# Design review: a nanobody against an Anaerobacillus DUF3006 domain-containing protein

Target sequence, possibly one domain of the protein: MLDIMKAVIDRFVDGELAVLLVGEEEKEYNVPIKDLPQGAKEGSIVNVTITDGTIVALQLLLEETNAQQNRMNEKLNQLKSRKRSNFKRN

Starting nanobody: QVQLVESGGGLVQAGGSLRLSCAASGFTFSGRIIAWYRQAPGKQRELVAAIDDRGDTAYADFVKGRFTISRGNAKNTVYLQMNSLSVEDTAVYYCATGGKRILSIGNAYWGQGTQVTVSS

Co-folded model of the target and the binder:
């Protein structure tokens, strides 16, 4: 069965493989780093095309990746503001 | 050596249909896919449809049932039947494969493309 599903690049291993968490069940798939689309990094969101349990195509979702990065940056800035506020209380 | 040759593009009125062909050679289809991509002026190439060695298919969301990817009886010819065309479908259409690699824009084998122009 041929499916297109969303995945996140979770981590790189031994400088050779990327571990992708695919779908809502976050099933792990290994992909050679050399086969990743240009610009892909840990945390990138990709579409994967899968047949018979094997990834056969990858497409970087730039808008979705950028949106996720912006949400993480905003959360980090909020945490920095709260830490500064607590520090000033002393 | 992997070679892909697209044909069947042309000028068509909105609401019309076209059938694209991709003649593929120099690769073993087992465990691999052939995909159609398209590229409109000023836009990045985008996946349209894919078919694997078992005949299973997948489509981008914007296709919305209008296109059908299929294989010919000769196995190394892949078709894209495009129905209900609109101006937004105007693009150069490419067939592609990753060969032994996972298919991505940066590592694909590409044909030269066939122009599809939809006029209103």
């Amino acid at each position: 069965m041929l499916d297109i599903m969303k995945a996140v690049i979770d981590r790189f291993v031994d400088g050779e493989l990327a571990v992708l968490l695919v779908g809502e069940e976050e099933k792990e798939y290994n992909v050679p780093i050399k086969d990743l689309p240009q610009g892909a990094k840990e945390g990138s969101i990709v579409n994967v095309t899968i047949t018979d349990g094997t990834i056969v195509a990858l497409q970087l979702l730039l808008e979705e990746t950028n949106a996720q990065q912006n949400r993480m940056n905003e959360k980090l800035n909020q945490l920095k503001s709260r830490k500064r506020s607590n520090f000033k209380r002393n | 050596q992997v070679q892909l040759v697209e044909s069947g593009g042309g000028l068509v009125q909105a609401g019309g249909s076209l059938r694209l062909s991709c003649a593929a050679s120099g690769f073993t289809f087992s465990g691999r896919i052939i995909a159609w991509y398209r590229q409109a002026p000023g836009k990045q190439r985008e996946l349209v449809a894919a078919i694997d060695d078992r005949g299973d298919t997948a489509y981008a969301d914007f296709v919305k049932g209008r296109f059908t990817i299929s294989r010919g009886n000769a196995k190394n010819t892949v078709y894209l039947q495009m129905n209900s065309l609109s101006v937004e479908d105007t693009a150069v259409y490419y067939c592609a494969t990753g060969g032994k690699r996972i298919l991505s824009i940066g590592n694909a084998y590409w044909g030269q493309g066939t122009q599809v122009t939809v006029s209103s």

The site centred on a target strand running from Ile55 to Leu60, which the binder's CDR3 met through backbone hydrogen bonds and hydrophobic packing. CDR2 lay against the target's N-terminus, Thr51 and Asp52. Numbering is sequential along each chain. All structures and binding effects described here were computed, not measured.

## CDR2 and CDR3 across the site

Trial 1, Arg54→Pro + Leu103→Phe, was expected to be a far weaker binder than the start. Binder Arg54 had formed a salt bridge with target Asp52, and Leu103 had paired its backbone with target Val56 and Leu58. No reliable complex emerged, so lost charge, proline's rigidity and added bulk all remained possible causes.

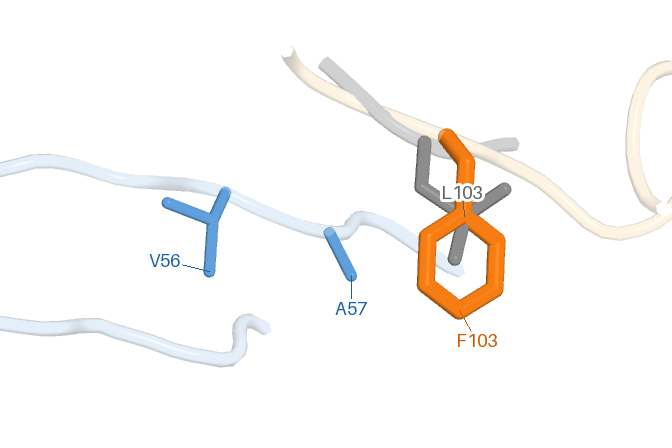
Leu103→Phe near target Val56 and Ala57, with the old side chain gray, the new one orange and target residues blue. The close-ups each come from a single predicted structure, whose polar contacts are dashed; the text counts only contacts that most of the models share.

Ile105→Asp, in trial 2, was expected to make a stronger binder and was kept. The isoleucine had no stable partner, and the aspartate only grazed target Pro37 and Gln38. However, binder Ser104 and Asn107 gained hydrogen bonds to target Asp35, as did framework Gln44 to the backbone of target Leu60. A polar residue here may have helped the loop settle.

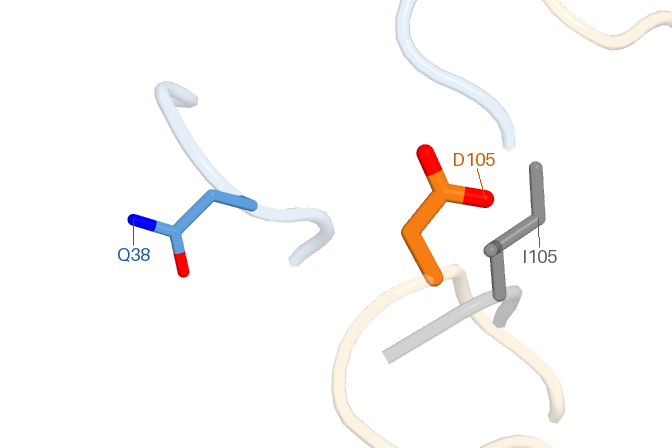
Ile105→Asp beside target Gln38.

Trial 3 added Ala58→Gly + Ser104→Thr, was again expected to be a stronger binder, and became the best design so far. Gly58 eased away from target Leu2 and Ile4, while neighbouring Thr57 gained backbone pairing with Leu2, perhaps because removing a methyl group let the chains approach. Thr104 stayed against target Pro37, although both it and binder Arg101 lost their bonds to target Asp35. Neither swap was tested alone.

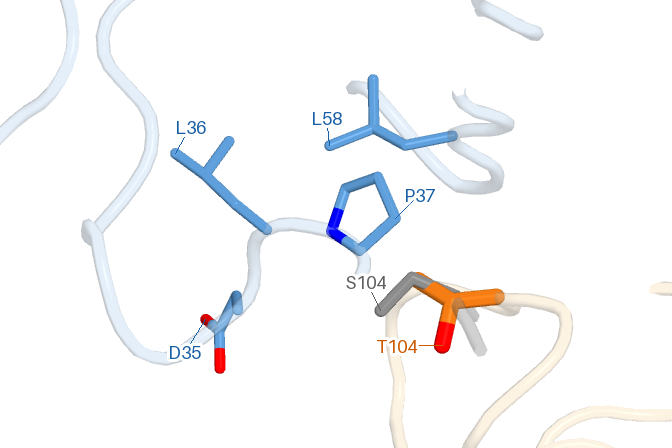
Ser104→Thr among target Asp35, Leu36, Pro37 and Leu58.

A far weaker binder was expected from trial 4, Asp52→Trp + Thr104→Met. Binder Asp52 had hydrogen-bonded to target Thr51, and Thr104 had rested on target Pro37. The variant could not be placed with confidence; one or both larger side chains may have lacked room.

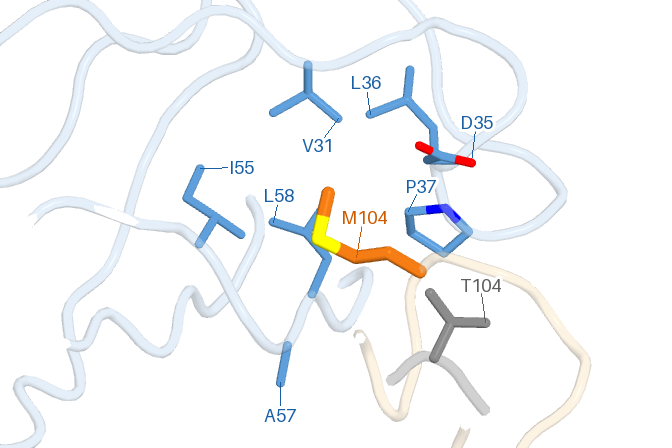
Thr104→Met, laid onto the earlier pose, near target Asp35, Pro37 and Leu58.

Trial 5, Ile51→Glu + Ile102→Asp, was also expected to be a much weaker binder. Binder Ile51 had only brushed target Leu2, but Ile102 had nestled among target Ile55, Val56, Ala57 and Leu58. No dependable pose remained. Burying a carboxylate in that hydrophobic patch was probably costly, though Glu51 could also have disturbed the nanobody's fold.

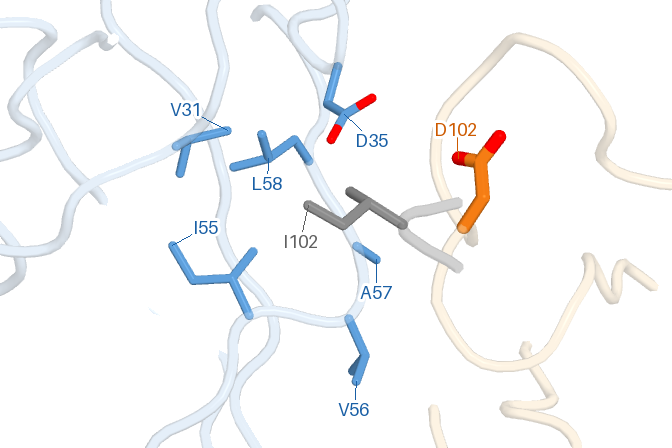
Ile102→Asp, laid onto the earlier pose, against target Ile55 through Leu58.

With Gly106→Asp, trial 6 was expected to bind about as well as the best design so far, which stayed in place. Where glycine had made no lasting contact, aspartate reached target Pro37 and hydrogen-bonded to the Gln38 backbone. Losses elsewhere may have offset this: binder Asp56 lost its bond to target Met1, and Ile102 left target Leu58.

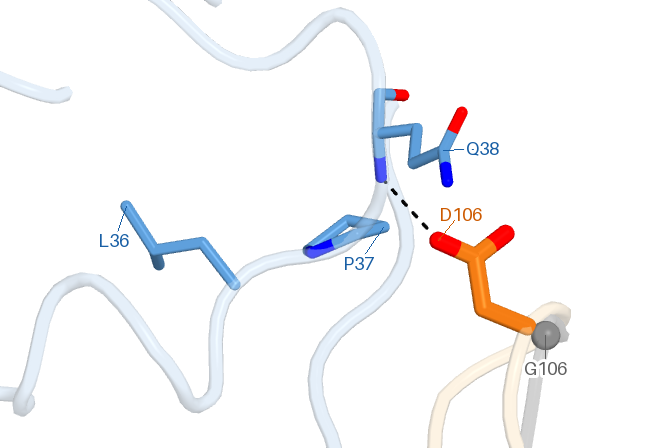
Gly106→Asp beside target Leu36, Pro37 and Gln38.

## CDR1 and CDR2 at target Val56 and Thr51

Trial 7 made the single swap Ile33→Glu and was expected to be a far weaker binder. Binder Ile33 had lain against target Val56, and with glutamate there was no convincing complex. Valine offers a charge no compensation for lost water, which suggested that position 33 needed a nonpolar side chain.

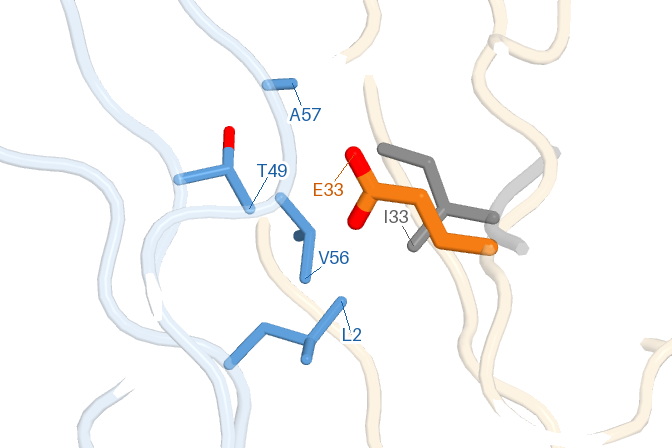
Ile33→Glu near target Leu2, Thr49, Val56 and Ala57.

Asp52→Gln + Thr57→Phe gave trial 8 what was expected to be a weaker binder. Phe57 preserved the backbone pairing with target Leu2, but Gln52 lost the hydrogen bond to target Thr51. Binder Asp56 took over that bond and came close to the target's Asp52, where like charges probably repelled.

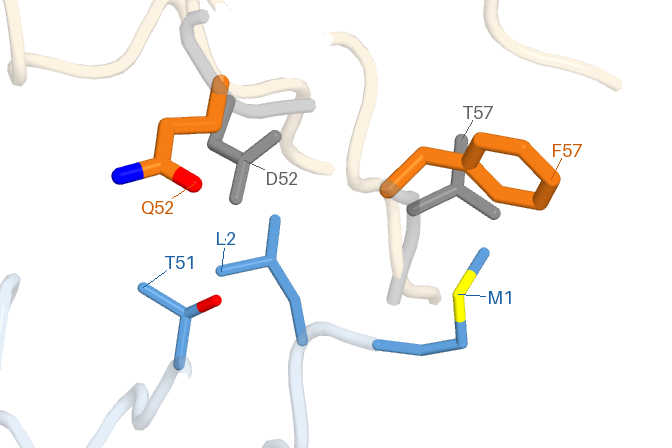
Asp52→Gln + Thr57→Phe near target Met1, Leu2 and Thr51.

In trial 9, Ile33→Gly + Asp52→Ile, the expectation was a much weaker binder. Ile52 touched target Leu2 and Val56 but could not hydrogen-bond to Thr51, while binder positions 33 and 102 both lost Val56. New hydrophobic contact from CDR2 apparently could not replace the original arrangement.

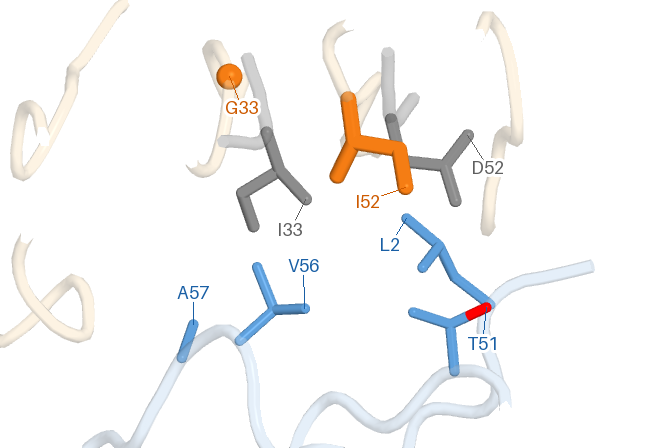
Ile33→Gly + Asp52→Ile near target Leu2, Thr51 and Val56.

## CDR3 along the target strand

Trial 10, Ile102→Arg + Thr104→Ser, was expected to be a far weaker binder. The old residues had covered target Ile55 through Leu58 and Pro37; the new ones yielded no trustworthy pose. As in trial 5, a charge at the hydrophobic patch was a plausible cause, but a second swap clouded the attribution.

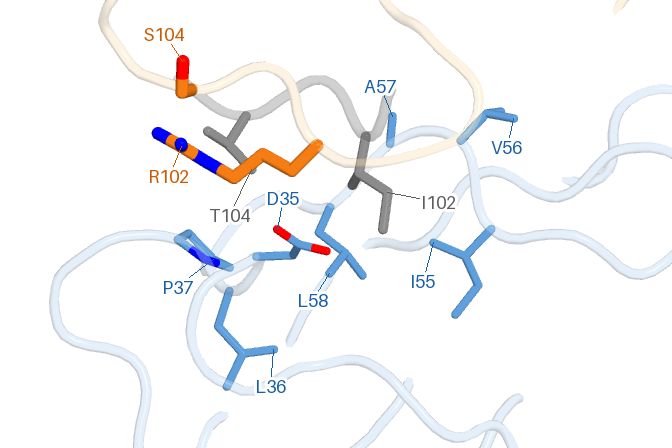
Ile102→Arg + Thr104→Ser, laid onto the earlier pose, near target Pro37 and Ile55 through Leu58.

Leu103→Trp + Asp105→Leu left expected binding essentially unchanged in trial 11 and was not kept. Trp103 retained the backbone pairing with target Val56 and Leu58, and Leu105 leaned on target Gln59. Binder Ile102 lost some packing, and Thr57 its bond to target Leu2. Position 103 may have tolerated bulk because it bound largely through its backbone.

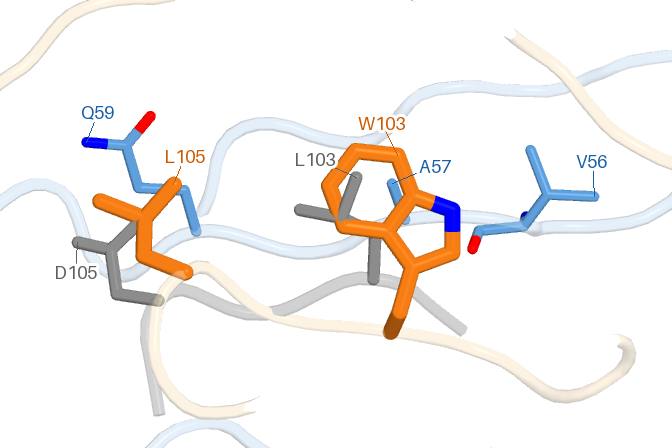
Leu103→Trp + Asp105→Leu beside target Val56, Ala57 and Gln59.

For trial 12, Arg101→Tyr + Asp105→Trp, a far weaker binder was expected. Binder Arg101 had only skimmed target Val56, and Asp105 target Leu58 and Gln59. Such light contacts did not explain why the variant had no reliable placement.

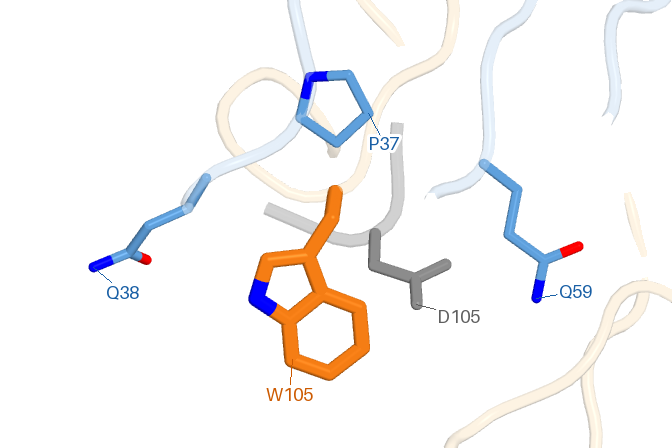
Asp105→Trp near target Pro37, Gln38 and Gln59.

## The target's N-terminus and Pro37 loop

Trial 13, Asp56→Tyr, was expected to be a weaker binder. Tyrosine still touched target Met1 but lacked aspartate's hydrogen bond to its backbone. A small hydrogen-bond acceptor seemed to suit this spot better than a broad ring.

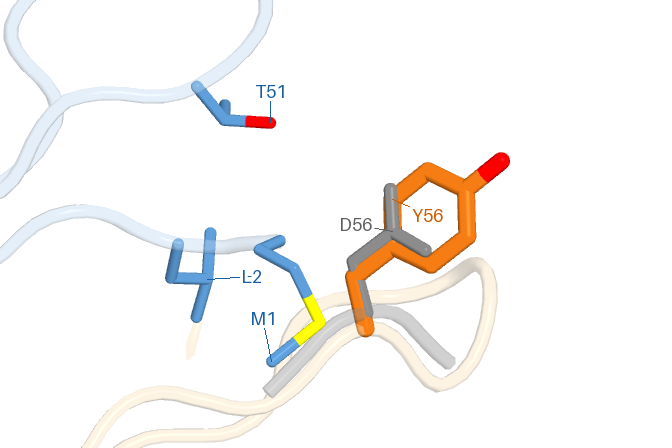
Asp56→Tyr near target Met1, Leu2 and Thr51.

Ile34→Thr + Thr104→Ser, in trial 14, was expected to make a much weaker binder. Ser104 traded contact with target Pro37 for a hydrogen bond to the Asp35 backbone, and binder Arg101 regained its salt bridge there. Binder position 34 had no consistent target contact before or after. The contacts did not explain so large a drop; threonine may have unsettled the core beneath CDR1.

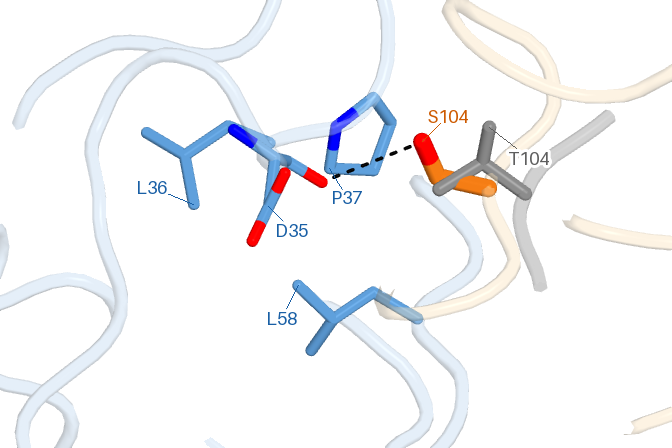
Thr104→Ser among target Asp35, Leu36, Pro37 and Leu58.

Trial 15 combined Thr57→Leu + Gly58→Ile and was expected to be a far weaker binder. This stretch had run close to target Leu2 and Ile4, and the variant found no credible pose. Since position 57 had kept its backbone bond even as phenylalanine, crowding at 58 seemed the likelier cause.

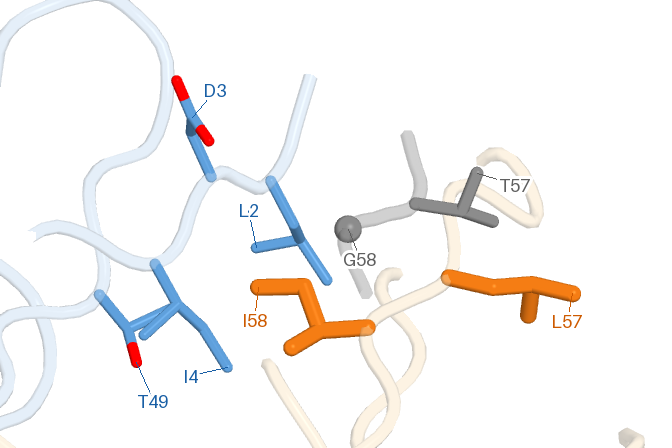
Thr57→Leu + Gly58→Ile near target Leu2, Asp3 and Ile4.

A weaker binder was expected from trial 16, Asp56→Trp + Ile102→Met. Met102 still covered the hydrophobic patch and also reached target Asp35, while binder Thr104 shifted from target Pro37 to Leu58. Trp56, like tyrosine earlier, lost the bond to target Met1, which may have accounted for part of the decline.

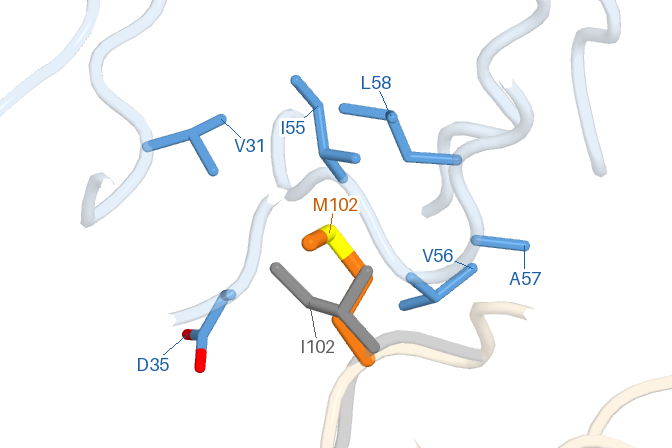
Ile102→Met near target Asp35 and Ile55 through Leu58.

Trial 17, Gly98→Ser + Gly106→Asp, was expected to be a stronger binder, and both swaps were kept. Asp106 again met target Pro37 and the Gln38 backbone, and binder Asp105 settled against target Gln59. Ser98 had no persistent target contact, yet it was the only difference from trial 6. It may have steadied CDR3 by replacing a flexible glycine.

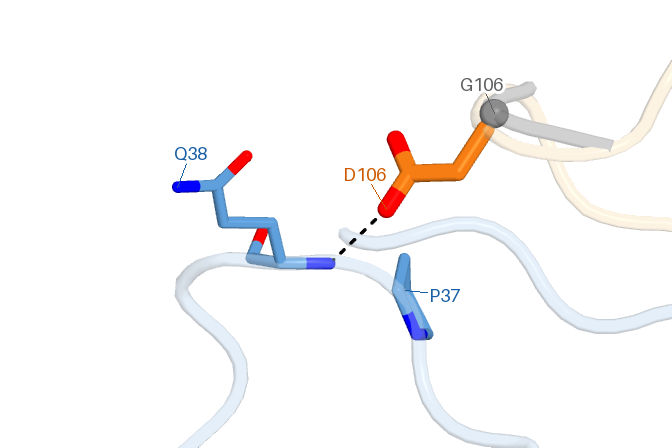
Gly106→Asp beside target Pro37 and Gln38.

## The whole interface

The best design overall came from trial 17 and carried Ala58→Gly + Gly98→Ser + Ser104→Thr + Ile105→Asp + Gly106→Asp. It was expected to be a far stronger binder than the start, and its interface was predicted with confidence.

Final nanobody: QVQLVESGGGLVQAGGSLRLSCAASGFTFSGRIIAWYRQAPGKQRELVAAIDDRGDTGYADFVKGRFTISRGNAKNTVYLQMNSLSVEDTAVYYCATSGKRILTDDNAYWGQGTQVTVSS

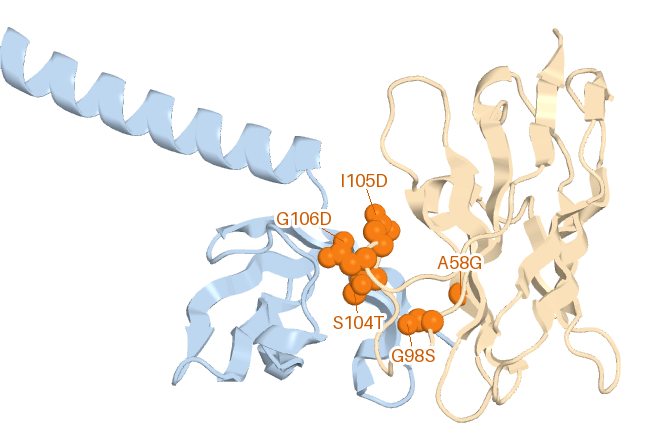
The final complex, with the target pale blue, the binder pale orange and side chains that differ from the start as orange spheres.

The predictions favored hydrophobic side chains at binder positions 33 and 102 around target Val56, with backbone pairing on either side: position 103 with target Val56 and Leu58, and position 57 with target Leu2. In CDR2 they favored aspartates at 52 and 56 and little bulk at 58, with Arg54 retained opposite target Asp52. Near target Pro37, Gln38 and Gln59, the preferred design had Thr104, Asp105 and Asp106, the last showing a gain only alongside Ser98. They argued against glutamate at 33 and aromatic rings at 56 and, from paired swaps only, against charge at 102, a large residue at 58, and replacing binder Asp52, Ile34 or Ile51.